# Mutations in a nanobody against an HTH gntR-type domain-containing protein

Target, an HTH gntR-type domain-containing protein (possibly a single domain of it): MNIAWNDSAPIYRQLKDKVVAMMLDGDLKAGEALPSVRQIAAEYQLNPITVSRAYQELADEELVEKRRGLGMYVTEGAREKLLASERDRFLKEEWPLVVERIQRLGLDFQKLVDRADKENK

Starting nanobody binder, numbered sequentially along the chain: QWQLVESGGGLVQAGGSLRLSCTASGFTFSKLFLGWYRQTAGNEREWVAFILIDGDTDYADSVKGRFTISRDNAKNTVYLQMNSLKPEDTAVYYCAALDSGDEDGREYWGQGTPVTVSS

Predicted complex (target, then binder):
């Protein structure tokens, strides 16, 4: 797990977002184990309690589950739940801002679509 | 305003037991993630145990089976029961908290309580 920390958000949130991104990208699949709190804390020199907060929040959202004596595991259906939530959030909150910027810059919407298709290789 | 105050440290013979307490004020205690840490002279502070809001616990390998972390939300107190103590457990023990209502993720630390285990 490679994480580039920034100052825009607390560490526990950035860690949570990284795990979510890995689930969405397919790098962390249903039934797979997360690295232990101890492993992450040692690797990034973080307070283990901060790591445990991130993991607890993922568990509260039912994206991971604790398996007694074994650690945290990705739940069945976690990726599908995340995709539905992320699509809704993107369309309601992010996309309108992008559309507004496209219009202000005078960009051709169809040319942008065509450009994106070429880069999708 | 806020306080984390550790107590219960002292001198004990190897094989003995101590119970550390950390009382928190200025927080909604039931919303705290809580942990115990320790530090020996000349070394970095090391994690010992944590207890989550839902009561789940975990321990460092060096103390597993000997130490038990617990919380009493009615008394705003987190405990570390330390059994079968070894000289290697000699350290200053610190209480730490994260407040789930604090979106900044701020870490709160106590001042520490010293524990000495003699052979």
């Amino acid at each position: 797990m490679n994480i580039a920390w920034n100052d825009s958000a607390p560490i526990y949130r950035q860690l949570k977002d990284k795990v979510v991104a890995m689930m969405l990208d397919g790098d962390l699949k249903a039934g797979e184990a997360l690295p232990s709190v101890r492993q992450i804390a040692a690797e990034y020199q973080l307070n283990p309690i901060t790591v445990s907060r991130a993991y607890q929040e993922l568990a509260d959202e039912e994206l991971v589950e604790k398996r007694r004596g074994l650690g945290m595991y990705v739940t069945e259906g976690a990726r599908e739940k995340l995709l539905a939530s992320e699509r809704d959030r993107f369309l309601k909150e992010e996309w309108p801002l992008v559309v507004e910027r496209i219009q202000r810059l005078g960009l051709d919407f169809q040319k942008l679509v065509d450009r994106a298709d070429k880069e999708n290789k | 305003q806020w306080q984390l105050v550790e107590s219960g440290g002292g001198l004990v013979q190897a094989g003995g037991s101590l119970r550390l307490s950390c009382t928190a004020s200025g927080f909604t205690f039931s919303k705290l993630f809580l942990g115990w840490y320790r530090q020996t002279a000349g070394n970095e502070r090391e994690w010992v145990a944590f207890i989550l809001i839902d009561g789940d616990t975990d321990y460092a390998d060096s103390v597993k089976g000997r130490f038990t972390i617990s919380r009493d939300n009615a008394k705003n107190t987190v405990y570390l029961q330390m059994n079968s103590l070894k000289p290697e457990d000699t350290a200053v023990y610190y209480c730490a908290a994260l407040d789930s209502g604090d979106e900044d993720g701020r870490e709160y630390w106590g001042q520490g309580t010293p524990v000495t285990v003699s052979s």

All structures and binding changes here are computed predictions, not measurements.

## Trial 1: F33I and S100M

With F33I in CDR1 and S100M in CDR3, computed binding goes up from the start, making this variant the incumbent, or running best. Phe33 lay against target Arg53 and Gln56, whereas Ile33 meets Ile49 and Arg53. Met100 keeps serine's backbone hydrogen bond to target Arg53 and adds packing against Arg53 and Gln56.

Elsewhere, binder Tyr59 gains a backbone hydrogen bond to target Arg38, and binder Tyr37 loses its hydrogen bond to target Asn47. Fuller coverage of the target helix may explain the gain, though neither mutation is tested alone.

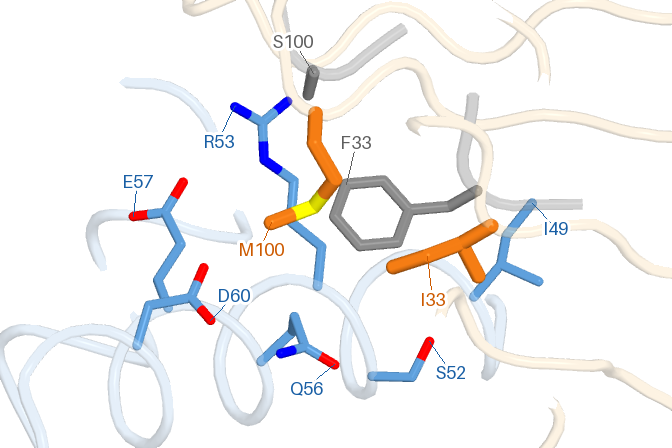
F33I and S100M (old side chains gray, new orange) with target Ile49, Arg53 and Gln56 (blue). Here and below, any dashes link polar atoms that lie close in one sampled model; the text counts only contacts that most of the models share.

## Trial 2: F50V and G105W

The predicted effect of F50V with G105W is strongly negative. In the incumbent, CDR2's Phe50 rests on target Val37 and Pro48, while CDR3's Gly105 grazes target Tyr12 and Arg53. The variant cannot be placed reliably on the target. Valine may leave a hydrophobic gap, or tryptophan may crowd the loop.

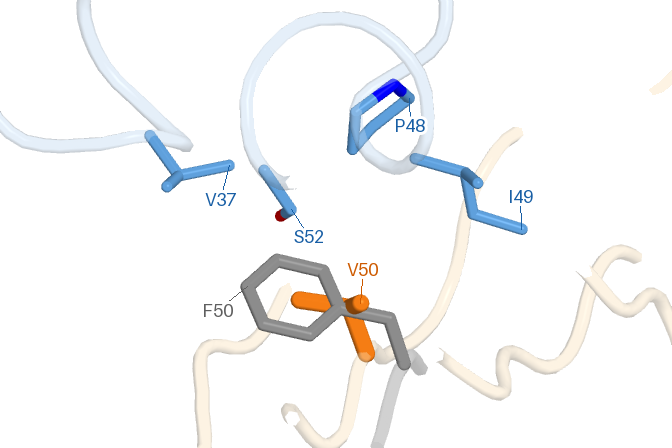
F50V beside target Val37, Pro48, Ile49 and Ser52.

## Trial 3: M100F

M100F leaves computed binding about level, so methionine stays. Phe100 preserves the contacts with target Arg53 and Gln56 and also reaches Glu57. However, target Arg38 loses its salt bridge to binder Asp58 and its backbone hydrogen bond with binder Tyr59, which may offset the added packing.

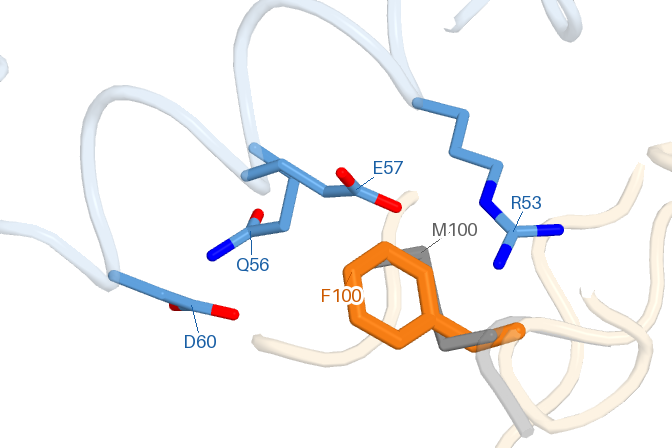
M100F with target Arg53, Gln56 and Glu57.

## Trial 4: D99G and M100P

Computed binding goes down sharply with D99G and M100P. Both original CDR3 residues make backbone hydrogen bonds to target Arg53, and no dependable complex emerges after their replacement. Glycine loosens a backbone and proline restricts it, so either could disturb this arrangement.

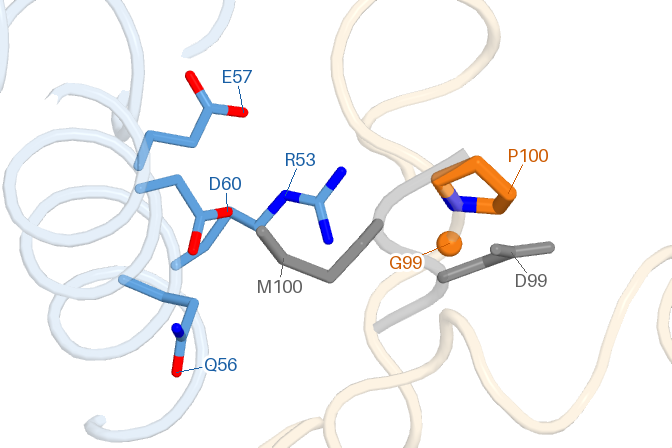
D99G and M100P near target Arg53 and Gln56.

## Trial 5: E103S and G105A

Pairing E103S with G105A in CDR3 has a large negative predicted effect. Glu103 makes a backbone hydrogen bond to target Tyr12, with binder Gly105 close by. Serine could in principle keep that bond, so altered loop shape is a plausible cause, but the variant's contacts are uncertain.

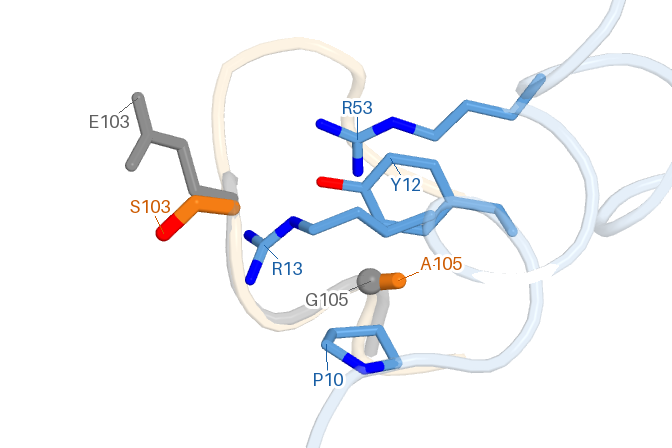
E103S and G105A with target Pro10, Tyr12, Arg13 and Arg53.

## Trial 6: M100P

M100P alone sends computed binding far down. Methionine's packing and backbone bond at target Arg53 give way to an uncertain binding mode. Proline probably distorts the loop while removing side-chain reach, and it is damaging even without D99G.

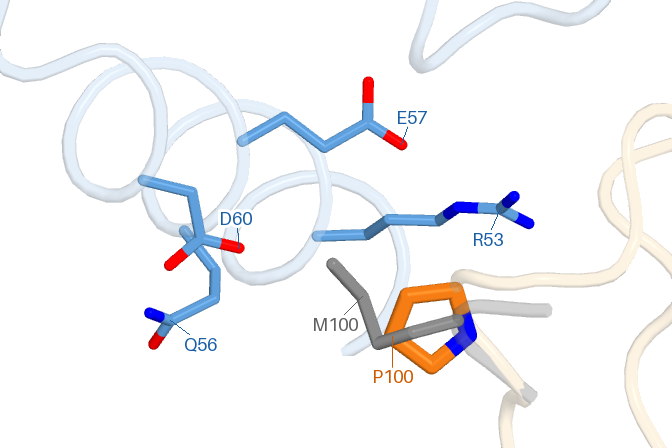
M100P facing target Arg53, Gln56 and Glu57.

## Trial 7: M100D

For M100D, the predicted effect is strongly negative, with no reliable placement. Aspartate is a poor substitute for methionine's packing against target Arg53 and Gln56. Since the small serine supported a complex in the starting design, charge may also matter: target Glu57 and Asp60 lie nearby and could repel a carboxylate.

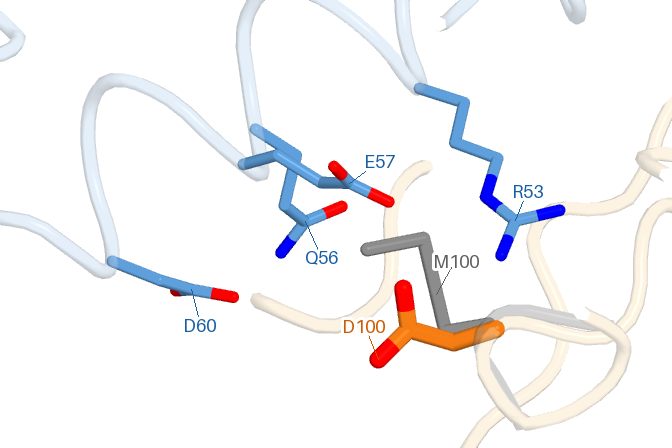
M100D with target Arg53, Gln56, Glu57 and Asp60.

## Trial 8: L98Y

Computed binding drops steeply with L98Y. In CDR3, Leu98 nestles against target Ile49, Thr50 and Arg53. The larger, rigid tyrosine may not fit there, although the variant yields no trustworthy complex to confirm this.

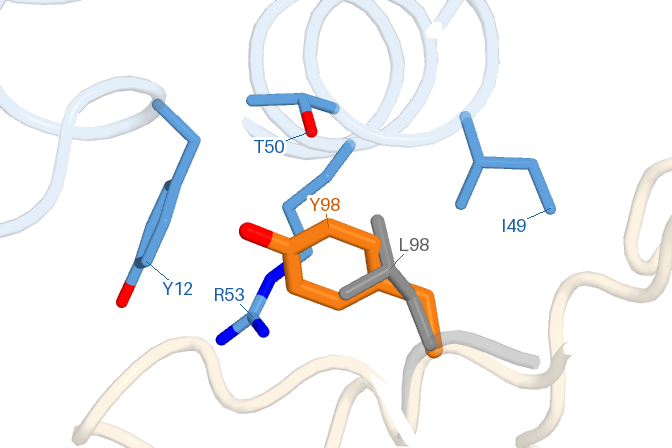
L98Y among target Tyr12, Ile49, Thr50 and Arg53.

## Trial 9: E103D and G105Y

Together, E103D and G105Y have a strongly negative predicted effect. The fate of Glu103's backbone bond to target Tyr12 is unresolved, as is the binder's placement. Aspartate keeps the charge, while tyrosine adds bulk where glycine only skimmed target Tyr12 and Arg53. Crowding is plausible, but the mutations are not separated.

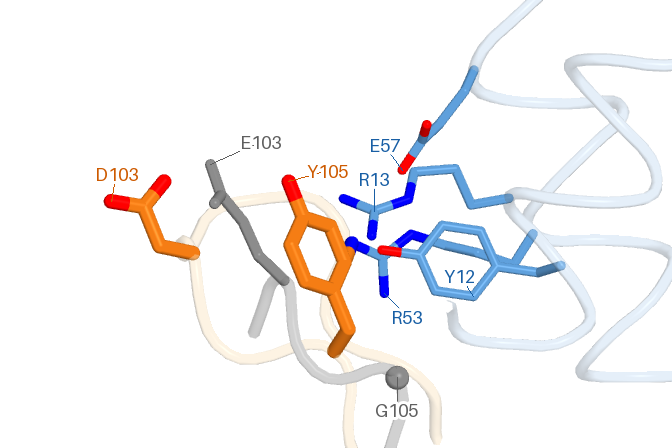
E103D and G105Y near target Tyr12, Arg13 and Arg53.

## Trial 10: A96I and E107R

A96I with E107R drives computed binding far down. At the base of CDR3, Ala96 only brushes target Ile49, but Glu107 lies against target Asn47 and hydrogen-bonds to it and Thr50. The variant has no convincing bound arrangement. Arginine's side chain cannot accept those bonds, and isoleucine may add unwanted bulk.

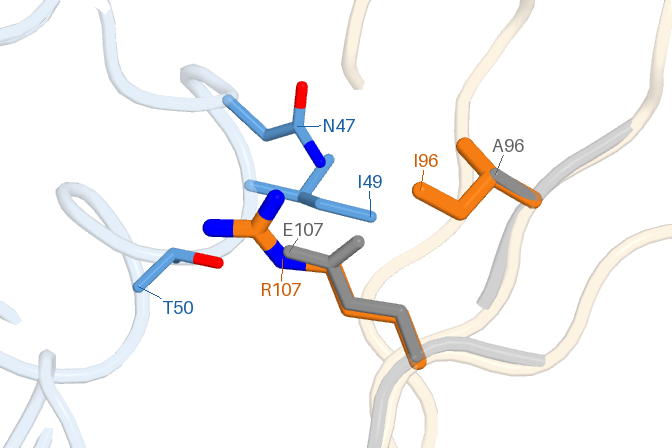
A96I and E107R, overlaid on the incumbent's pose, with target Asn47, Ile49 and Thr50.

## Trial 11: D58W

The predicted effect of D58W is negative. Asp58 in CDR2 forms a salt bridge with target Arg38, which a bulky, neutral tryptophan cannot reproduce. That loss may contribute, though the new contacts cannot be assigned reliably.

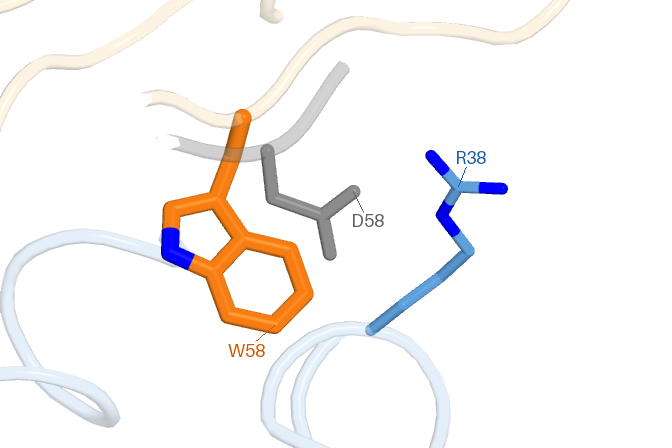
D58W beside target Arg38.

## Trial 12: L34Y and A96V

Computed binding goes down with L34Y in CDR1 and A96V in CDR3. Both positions make only marginal contact with target Ile49, before and after. Binder Met100 gains contact with target Glu57, but binder Asp58 loses its salt bridge to target Arg38. Binder Leu98 and Glu107 also stop packing against target Thr50 and Asn47, respectively. The larger side chains may therefore act indirectly, by shifting the loops.

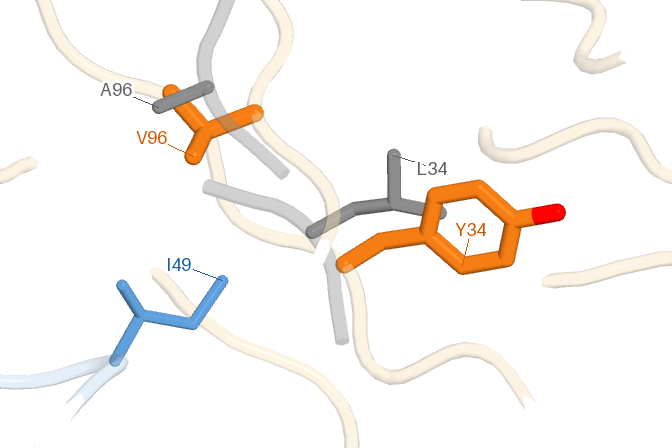
L34Y and A96V near target Ile49.

## Trial 13: D104E and G105A

Combining D104E and G105A gives a negative predicted effect. Asp104 lightly touches target Pro10 and Tyr12, and Gly105 is similarly peripheral. These faint contacts do not explain the result, and the variant's placement is uncertain. Loss of glycine's backbone freedom is one possibility.

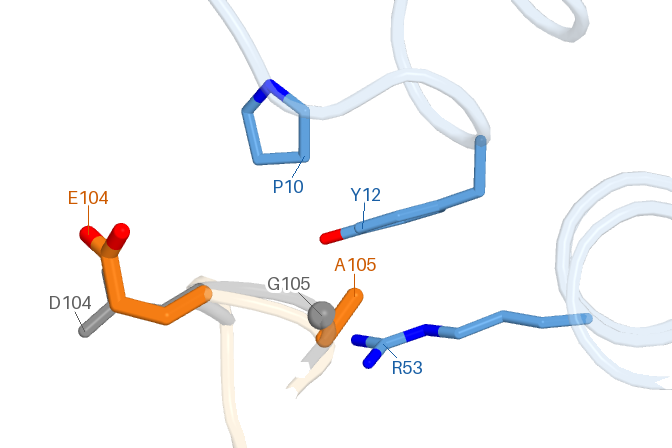
D104E and G105A with target Pro10, Tyr12 and Arg53.

## Trial 14: D54R and D104I

With D54R and D104I, computed binding falls and no well-defined complex emerges. Asp54 in CDR2 has no steady target contact, and binder Asp104 has only glancing ones, so the contacts offer little explanation. Arginine might be repelled by nearby target Lys66.

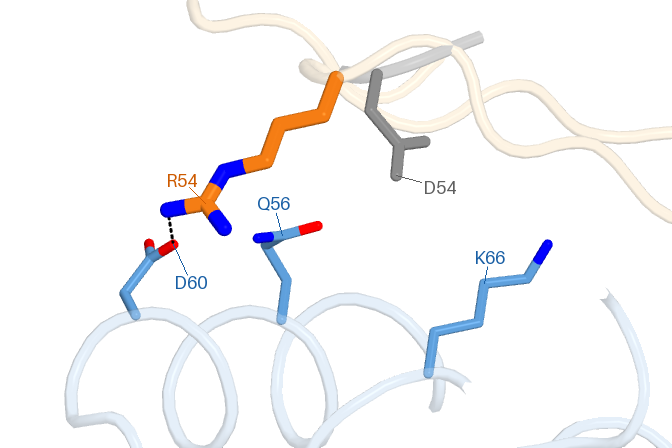
D54R with target Gln56, Asp60 and Lys66.

## Trial 15: F50K and D54W

The CDR2 pair F50K and D54W has a large negative predicted effect. Lysine puts a charge where phenylalanine covered the nonpolar target residues Val37 and Pro48, which is probably costly. Without a credible bound structure or a single mutant, a contribution from Trp54 cannot be excluded.

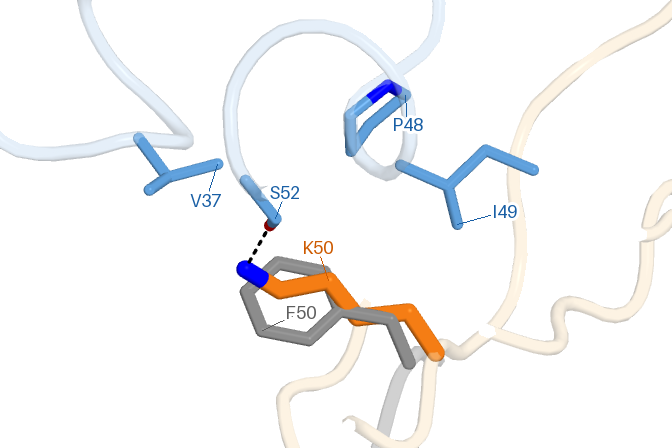
F50K facing target Val37, Pro48, Ile49 and Ser52.

## Trial 16: L52D

L52D sends computed binding sharply up, and this variant replaces the incumbent from trial 1. Leu52 in CDR2 hardly reached target Ser52, whereas Asp52 forms a salt bridge with target Lys66. Binder Ile33 also gains packing against target Ser52. The benefit likely comes from exchanging an underused hydrophobic side chain for a complementary charge.

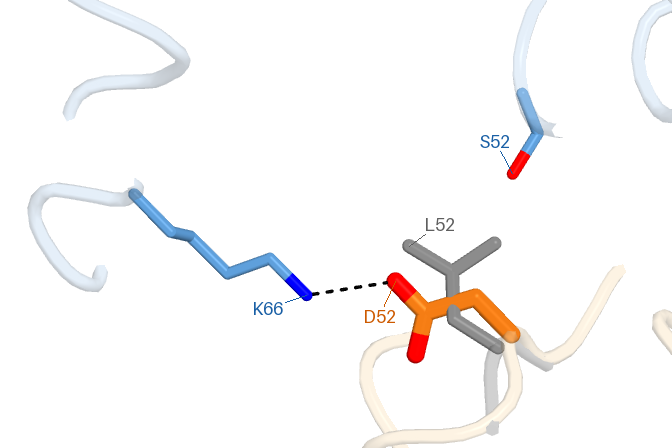
L52D with target Ser52 and Lys66.

## Trial 17: L98V and D104A

The predicted effect of adding L98V and D104A is positive, and both are kept. In the incumbent, Leu98 contacts target Ile49 and Thr50, while Val98 meets target Ile49 and Arg53. Ala104, like the aspartate, merely skims target Pro10 and Tyr12. A compact side chain may suit position 98, consistent with the L98Y result, but the gain cannot be assigned to either mutation.

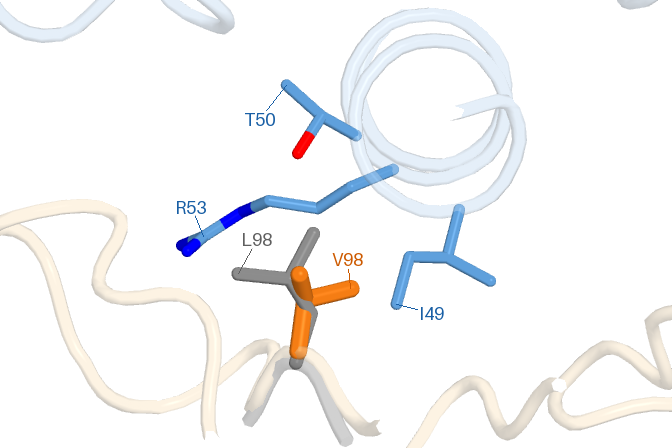
L98V against target Ile49, Thr50 and Arg53.

## The design with F33I, L52D, L98V, S100M and D104A

The trial 17 variant is the best overall, with computed binding far above that of the starting design.

Final sequence: QWQLVESGGGLVQAGGSLRLSCTASGFTFSKLILGWYRQTAGNEREWVAFIDIDGDTDYADSVKGRFTISRDNAKNTVYLQMNSLKPEDTAVYYCAAVDMGDEAGREYWGQGTPVTVSS

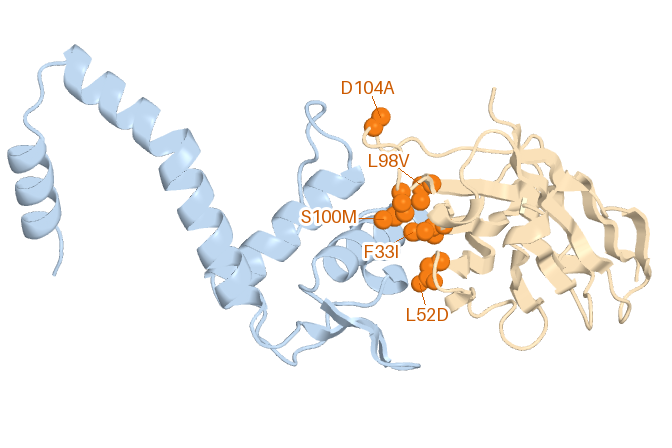
The final complex, with the target pale blue, the binder pale orange and side chains that differ from the start as orange spheres.

The predictions favor nonpolar packing along the target helix that carries Pro48, Ile49, Ser52, Arg53 and Gln56. The binder supplies this through branched Ile33 and Val98, aromatic Phe50, and methionine or phenylalanine at position 100. Its framework residues Tyr37 and Trp47 add aromatic cover around target Pro48.

Around that patch, they favor acidic side chains. Binder Asp52, Asp54 and Asp56 pair with target Lys66, and Asp52 has the clearest individual support. Target Arg38 pairs with binder Asp61 and, in the final model, lies against binder Asp58. CDR3 should keep Glu107 as a hydrogen-bond acceptor for target Asn47 and Thr50. It should also preserve the backbone bonds from positions 99, 100 and 102 to target Arg53, and from position 103 to target Tyr12.

The predictions disfavor proline or aspartate at binder position 100, tyrosine at 98 and tryptophan at 58. On the weaker evidence of paired mutations, they also argue against enlarging binder Ala96 or Gly105, replacing Phe50 with valine or lysine, and reversing the charge at position 54 or 107.